# Mutations in a nanobody designed against ZapA

The target was cell division protein ZapA from Granulicella sp. WH15.

Target sequence: MGEDQARADAVSVEIYDQVYHLRGTDPAYIQHLASIVDAKMRAVSALGATVDSLRVAVLASLNIADELAVLRARHDELASAIAESQSSQTTMRTLSGMLDELLDAELEGREARRAG

Starting nanobody, numbered sequentially: QVQLQESGGGLVQAGGSLRLSCAASERIFSNFAMGWFRQGPGKEREFAAAISSYGDSTYYADSVKGRFTISRDNDKNTVYLQMNSLKPDDTAVYYCAALLLFSSPSGLRESNALYWGQGTQVTVSS

Predicted structure:
């Protein structure tokens, strides 16, 4: 029901002892993102022996970007493995199943995956 | 207040094995990739091994590949370095470090580290 009021919805987040007033259609998601950034900034500050908020934010951003790069590399490895498994024995069932799963994953997140 | 404490160093004969441990005092270290670096006599500190924050990716320096294995147990806030087939050239002070950057195209260096332990001496006799 956020859609009925969502275009005007404000959400306040606290990150590294500062409050930011944001707008969005999913306040809970925005709070979740803020909590990730806050946790990274506090961890960097504690380990880096600095309280300079600009330096802490830049280092936290670099750390987050590095994690994204690791995840993208892992994703590319898995995509390549799927493509290679198709090349020596292709079946219509295998190709059809992968297409269906990719479409579903676009909507819901697929177990790319390691269960456990 | 926050600390990394290395242990498990000592004297070992060539061909032997040691397991180093790095105990973190706070759970905040589980937010970071971790690495082992080493400094041999008269040398600069160099990268040996690294493990991502979740433990699903590892990197090794060429000089230790196949002989060293890095692992972590985030529930115990501990990182391990299993060192097998040790050589006299492996003699060094080994440092545990929390890494700001894990993925580095030019290889991992001291500048990737945000925080360092105090080190543990490993001596490999011939």
């Amino acid at each position: 029901m956020g859609e009925d009021q969502a275009r005007a919805d404000a959400v306040s987040v606290e990150i590294y002892d500062q409050v930011y007033h944001l707008r969005g259609t999913d306040p809970a998601y925005i709070q979740h993102l803020a909590s990730i950034v806050d946790a990274k900034m506090r961890a960097v500050s504690a380990l880096g022996a600095t309280v300079d908020s600009l330096r802490v934010a830049v280092l936290a951003s670099l750390n987050i970007a590095d994690e994204l790069a690791v995840l993208r590399a892992r994703h590319d490895e898995l995509a390549s493995a799927i493509a290679e498994s198709q090349s020596s024995q292709t079946t219509m069932r295998t190709l059809s199943g992968m297409l269906d799963e990719l479409l579903d994953a676009e909507l819901e997140g697929r177990e790319a995956r390691r269960a456990g | 207040q926050v600390q990394l404490q290395e242990s498990g160093g000592g004297l070992v004969q060539a061909g032997g094995s040691l397991r180093l441990s790095c105990a973190a005092s706070e759970r905040i270290f589980s937010n970071f990739a971790m690495g082992w670096f080493r400094q041999g006599p008269g040398k600069e500190r160099e990268f040996a091994a690294a493990i991502s924050s979740y433990g699903d990716s590892t990197y090794y320096a060429d000089s230790v590949k196949g002989r060293f294995t890095i692992s972590r147990d985030n529930d115990k806030n501990t990182v391990y370095l299993q060192m097998n087939s040790l050589k006299p050239d492996d003699t060094a002070v080994y440092y545990c470090a929390a890494l700001l950057l894990f993925s580095s195209p030019s290889g991992l260096r001291e500048s990737n580290a945000l925080y360092w332990g105090q080190g543990t001496q490993v001596t490999v006799s011939s």

All structures and effects were computed, not measured, with each effect resting on how a predicted interface scored.

## F102L

The first design, F102L in the binder's CDR3, ranked about level with the starting sequence. Like phenylalanine, leucine lay against target V70 and hydrogen-bonded to target D66 through its backbone. The aromatic ring therefore seemed dispensable, although the mutation was not carried forward.

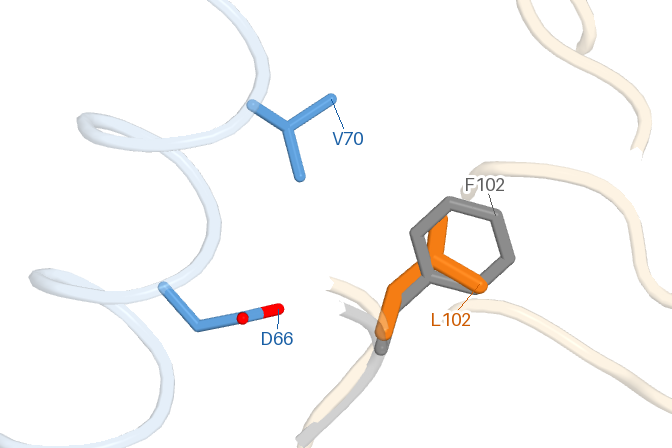
F102L beside target D66 and V70, with the old side chain gray, the new one orange and target residues blue. Each close-up shows one of several predicted models, with close polar atoms joined by dashes; the discussion ignores those that don't recur across predictions.

## L101K

With L101K in CDR3, predicted binding was far weaker than for the parent sequence. Leucine had rested against target D66, whereas the lysine variant could not be placed reliably. A positive charge might look attractive beside aspartate, but the result suggested that leucine's branched, nonpolar shape mattered more.

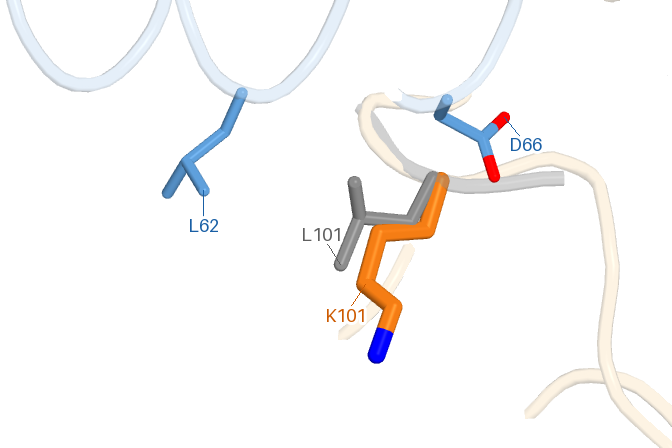
L101K with target L62 and D66.

## S103G

The CDR3 mutation S103G improved the modelled interface, and this design became the parent sequence. Serine had hydrogen-bonded to target D66 through both backbone and side chain, and glycine kept only the backbone bond. The hydroxyl was apparently unnecessary, and glycine's conformational freedom may have let the loop settle more comfortably against the helix.

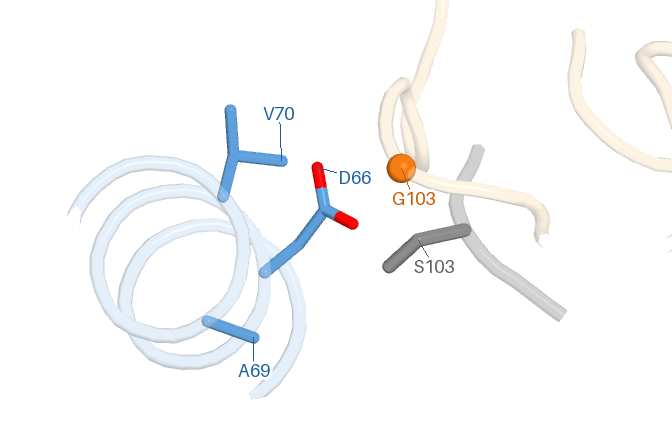
S103G near target D66, A69 and V70.

## I28L

I28L, in CDR1, scored below the new parent sequence. Isoleucine had touched target L47, but leucine met target A39 instead, and binder framework residue Q3 also lost its contact with L47. Since the two side chains are isomers, branching probably mattered for keeping this part of the binder against L47.

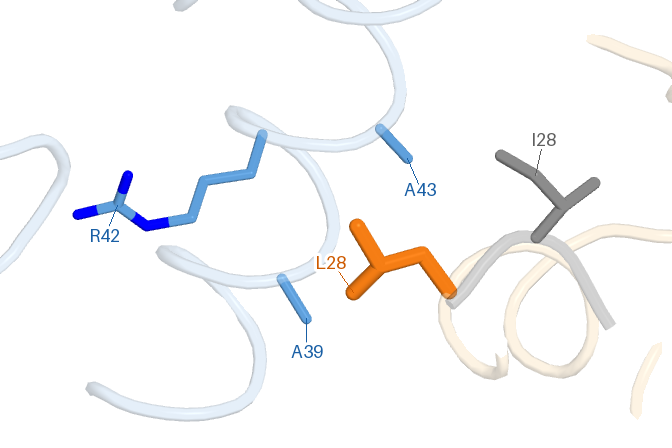
I28L near target A39, R42 and A43, with the old binder superposed on the new pose.

## Y54W+D56Q+F102R

Combining Y54W+D56Q in CDR2 with F102R in CDR3 gave a design that ranked far lower. In the parent sequence, binder Y54 had no consistent partner, D56 grazed target R74, and F102 covered target V70. No dependable binding arrangement emerged. Placing a charge against valine was a plausible cause, but the mutations were not separated.

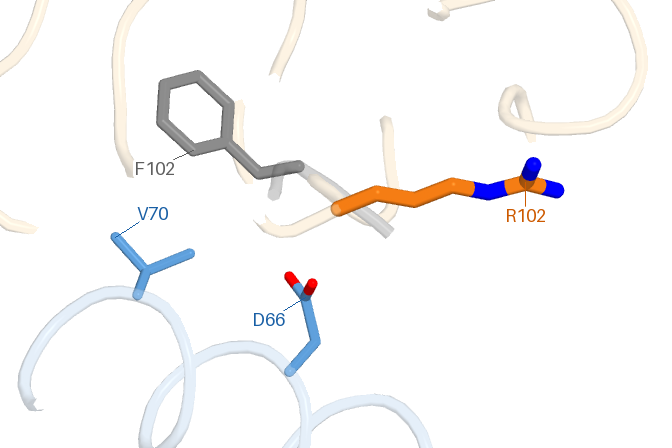
F102R overlaid on the earlier pose, with target D66 and V70.

## D56G

The modelled interface deteriorated with D56G in CDR2. Both aspartate and glycine made only glancing contact with target R74, while binder Q3 lost its hold on target L47. Removing a negative charge near arginine, or loosening the loop, might have been responsible, though the local contacts did not settle this.

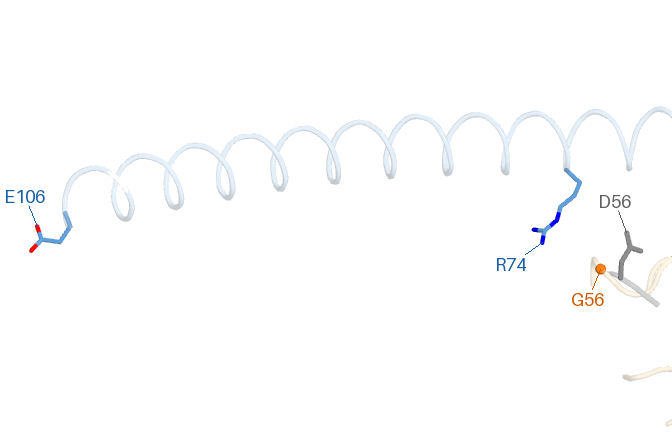
D56G with target R74 and E106.

## S53Y+L99N+L101R

S53Y+L99N+L101R, spanning CDR2 and CDR3, was expected to reduce affinity sharply. Binder S53 and L99 had only brushed target E67 and N63, respectively, while L101 leaned on target D66. The variant's position on ZapA was uncertain. This echoed L101K, although the other mutations could also have contributed.

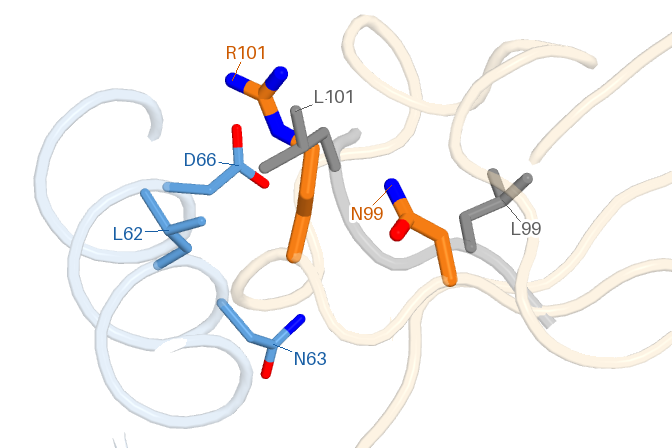
L99N+L101R overlaid on the earlier pose, with target L62, N63 and D66.

## L99R+L100Q+G103R

The CDR3 design L99R+L100Q+G103R scored far below the parent sequence. Binder L100 had nestled against target L59 and N63, with a backbone hydrogen bond to the latter. Binder L99 had skimmed N63, and the G103 backbone had bonded to target D66. No convincing complex remained, perhaps because the mutations both removed nonpolar surface and crowded the loop.

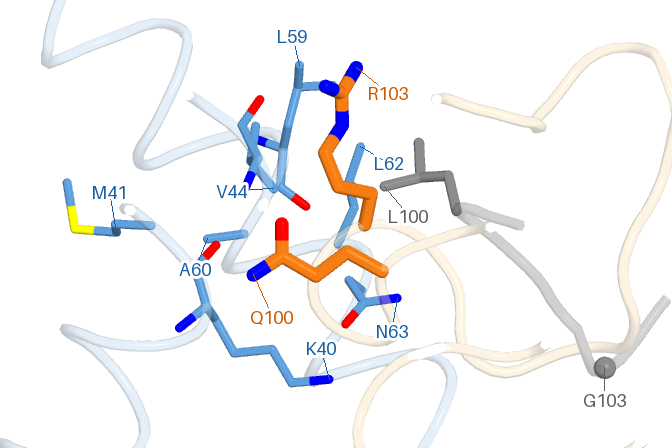
L100Q+G103R overlaid on the earlier pose, with target residues including V44, L59, L62 and N63.

## Y115I

Predicted binding was weaker with Y115I, at the end of CDR3. Isoleucine still touched target L47, as tyrosine had, but the binder shifted: its S53 gained a hydrogen bond to target E67, and its Q3 left L47. The larger ring may have helped set the binder's orientation.

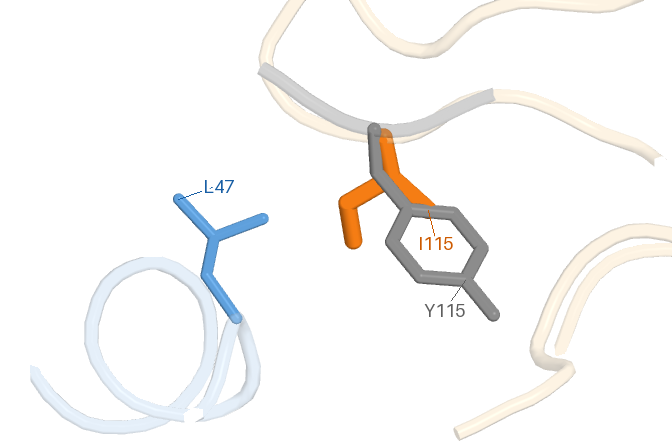
Y115I beside target L47, with the old binder superposed on the new pose.

## L100S+F102R+Y115V

L100S+F102R+Y115V, all in CDR3, ranked far lower than the parent sequence. The original side chains had engaged three parts of the target: L59 and N63, V70, and L47, respectively. The variant had no trustworthy placement, plausibly because so much nonpolar packing was disturbed at once.

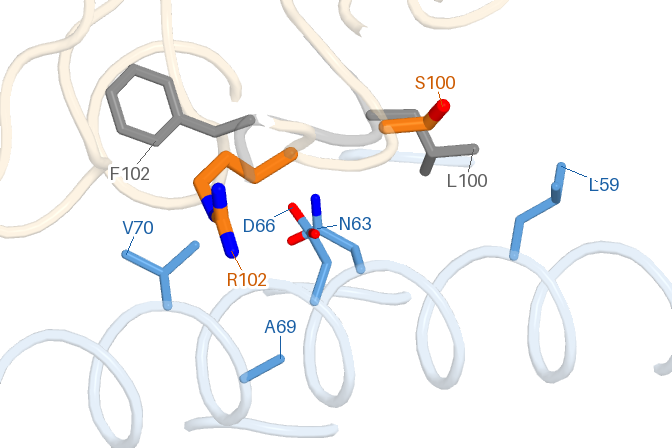
L100S+F102R with target L59, N63, D66 and V70.

## S53K+L101W+Y115L

The design carrying S53K+L101W+Y115L scored below the parent sequence. Binder K53, replacing a serine that scarcely reached target E67, formed a salt bridge with it but approached the like charge of target K40. Binder W101 added target L62 to the existing D66 contact, and L115 stayed on target L47. As with Y115I, the binder shifted and its Q3 lost L47, so new contacts did not guarantee a better prediction.

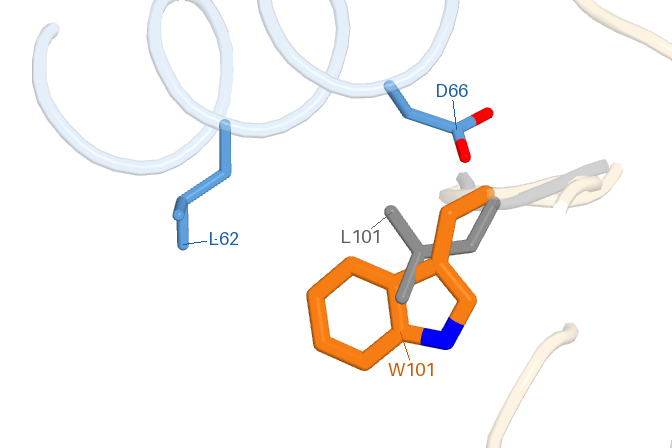
L101W beside target L62 and D66.

## L100S

On its own, L100S in CDR3 made predicted binding far weaker. Leucine had fitted against target L59 and N63, and with serine the binder could not be positioned with confidence. Serine retains the backbone atoms that bonded to N63, which pointed to the leucine side chain as an anchor. Its loss could have sufficed to undermine both earlier combinations that replaced it.

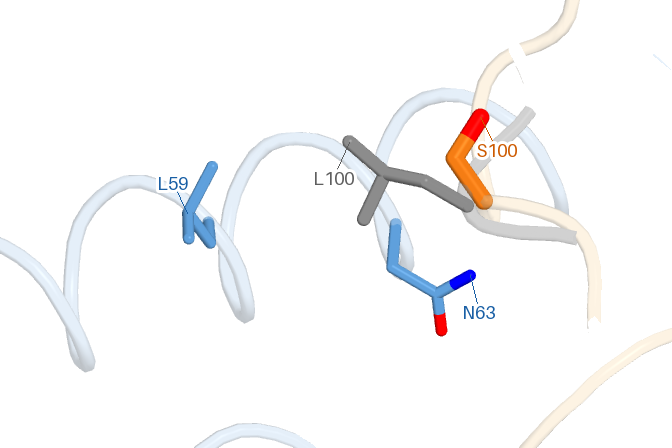
L100S overlaid on the earlier pose, with target L59 and N63.

## L114N

The modelled interface deteriorated severely with L114N in CDR3. Leucine had been among the binder side chains surrounding target L47, and the variant yielded no reliable complex. Asparagine is similar in size but polar, so this site probably needed a hydrophobic partner.

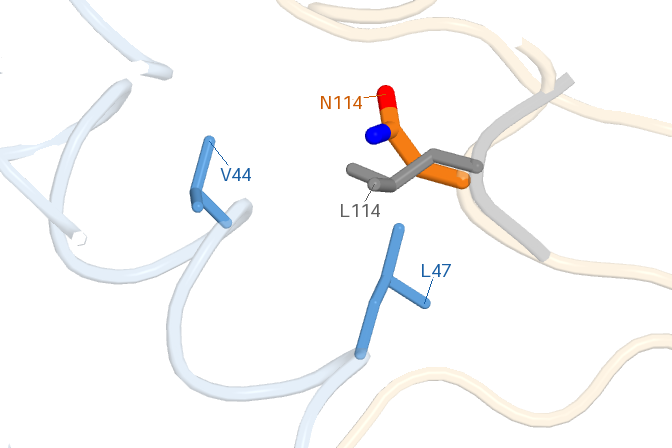
L114N overlaid on the earlier pose, with target V44 and L47.

## S53D

S53D in CDR2 left predicted binding essentially unchanged and was not retained. Where serine had lightly touched target E67, aspartate formed a salt bridge with target K40 but sat near E67's negative charge. This mirrored the lysine variant: between opposite target charges, attraction and repulsion may have cancelled.

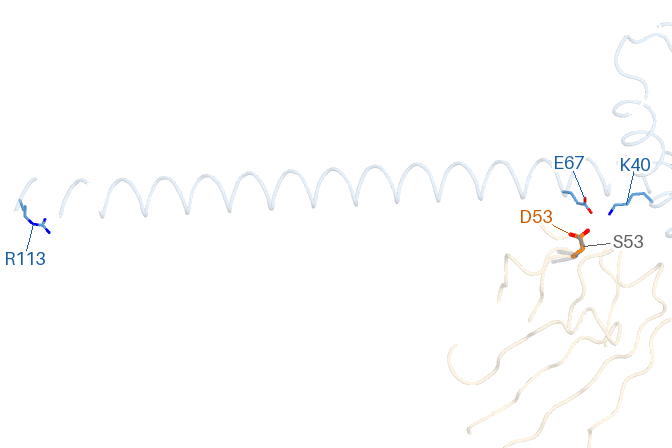
S53D with target K40, E67 and R113.

## Y54I+F102I+L108V

Y54I+F102I+L108V, across CDR2 and CDR3, ranked higher and became the parent sequence. Binder I54 just reached target L71, where tyrosine had lacked a steady contact. Binder I102 preserved the packing on target V70 and the backbone bond to D66, while neither residue at binder position 108 consistently met ZapA.

Elsewhere, binder S53 gained a hydrogen bond to target E67, and binder L101 reached target L62. The benefit may thus have come from subtle loop adjustments, but no single mutation could be credited.

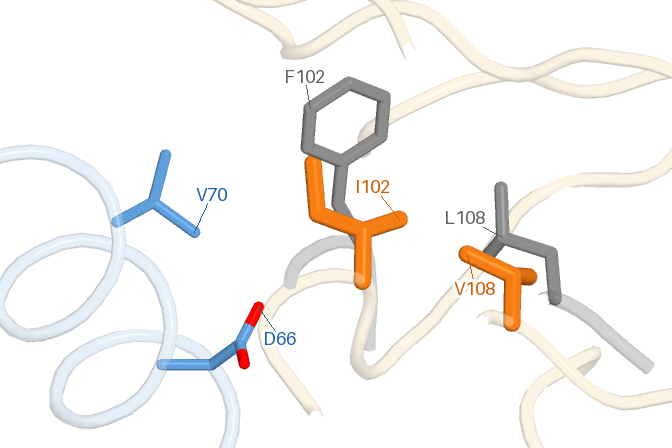
F102I+L108V with target D66 and V70.

## R27I+Y59I+L101N

With one mutation in each CDR, R27I+Y59I+L101N scored far below the updated parent sequence. Binder R27 had lain along target R42 and A43, Y59 had grazed target V70, and L101 had spanned target L62 and D66. The variant's binding mode was unresolved. A polar residue at 101 was a reasonable suspect given L101K, but its effect was not isolated.

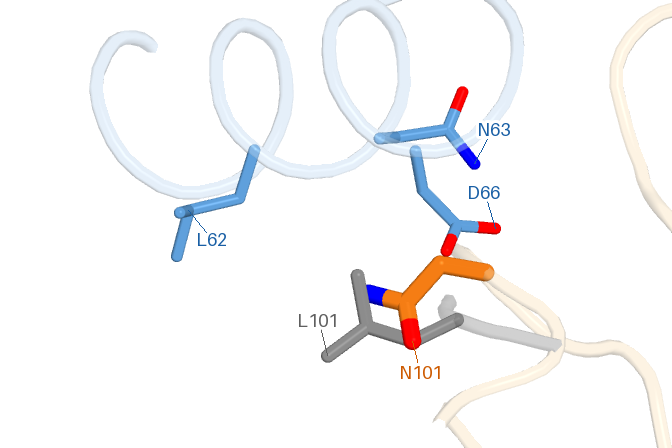
L101N overlaid on the earlier pose, with target L62, N63 and D66.

## N31R

N31R in CDR1 was expected to reduce affinity greatly. Arginine kept asparagine's contacts with target A39 and A43 and its backbone bond to target K40, but no longer packed against K40. Binder R27 also lost target R42. A long, positive side chain probably fitted poorly along this basic stretch of helix.

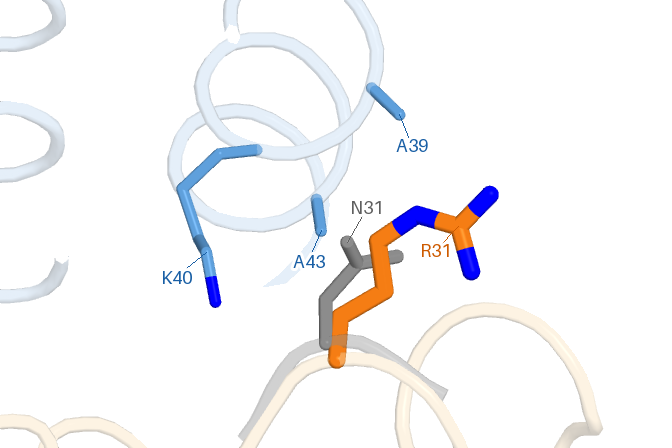
N31R beside target A39, K40 and A43.

## L101E

L101E in CDR3 ranked far lower than the parent sequence. Leucine's contacts with target L62 and D66 gave way to an ill-defined complex. Repulsion from D66 may have contributed, but lysine had also fared badly here, making lost hydrophobic packing the likelier shared explanation.

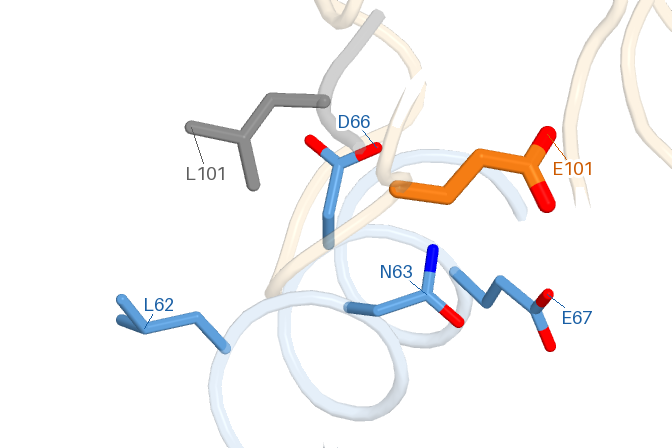
L101E overlaid on the earlier pose, with target L62, N63, D66 and E67.

## Y54I+F102I+S103G+L108V

The best design overall carried Y54I+F102I+S103G+L108V. It ranked far higher than the starting nanobody, and its interface was predicted with moderate confidence.

Final sequence: QVQLQESGGGLVQAGGSLRLSCAASERIFSNFAMGWFRQGPGKEREFAAAISSIGDSTYYADSVKGRFTISRDNDKNTVYLQMNSLKPDDTAVYYCAALLLIGSPSGVRESNALYWGQGTQVTVSS

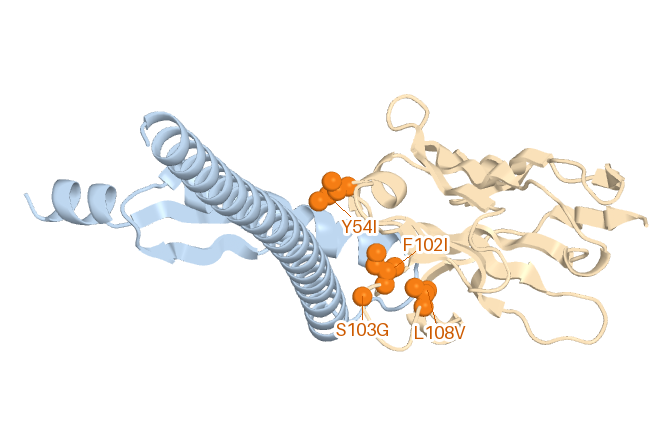
The whole final complex, with ZapA pale blue, the binder pale orange and the side chains of Y54I+F102I+S103G+L108V as orange spheres.

The predictions favored a hydrophobic CDR3 laid against ZapA's helices, with binder L100 on target L59 and N63, L101 on target L62 and D66, and a nonpolar residue at 102 on target V70. Phenylalanine, leucine and isoleucine were all accommodated at 102, and glycine was preferred to serine at 103. Backbone hydrogen bonds from this segment served the polar target residues N63 and D66.

Around target L47, the predictions favored keeping binder I28, L114 and Y115, alongside Q3 and F32, which were never mutated. The compact N31 suited the surface near target K40, and neutral S53 could bond to target E67 without a charge conflict.

The changes to avoid, according to the predictions, were polar or charged replacements for binder L100, L101 and L114, arginine at 31, leucine at 28 and glycine at 56. Smaller aliphatic residues at 115 were also disfavored, as was arginine at 102, although among these only Y115I was tested alone.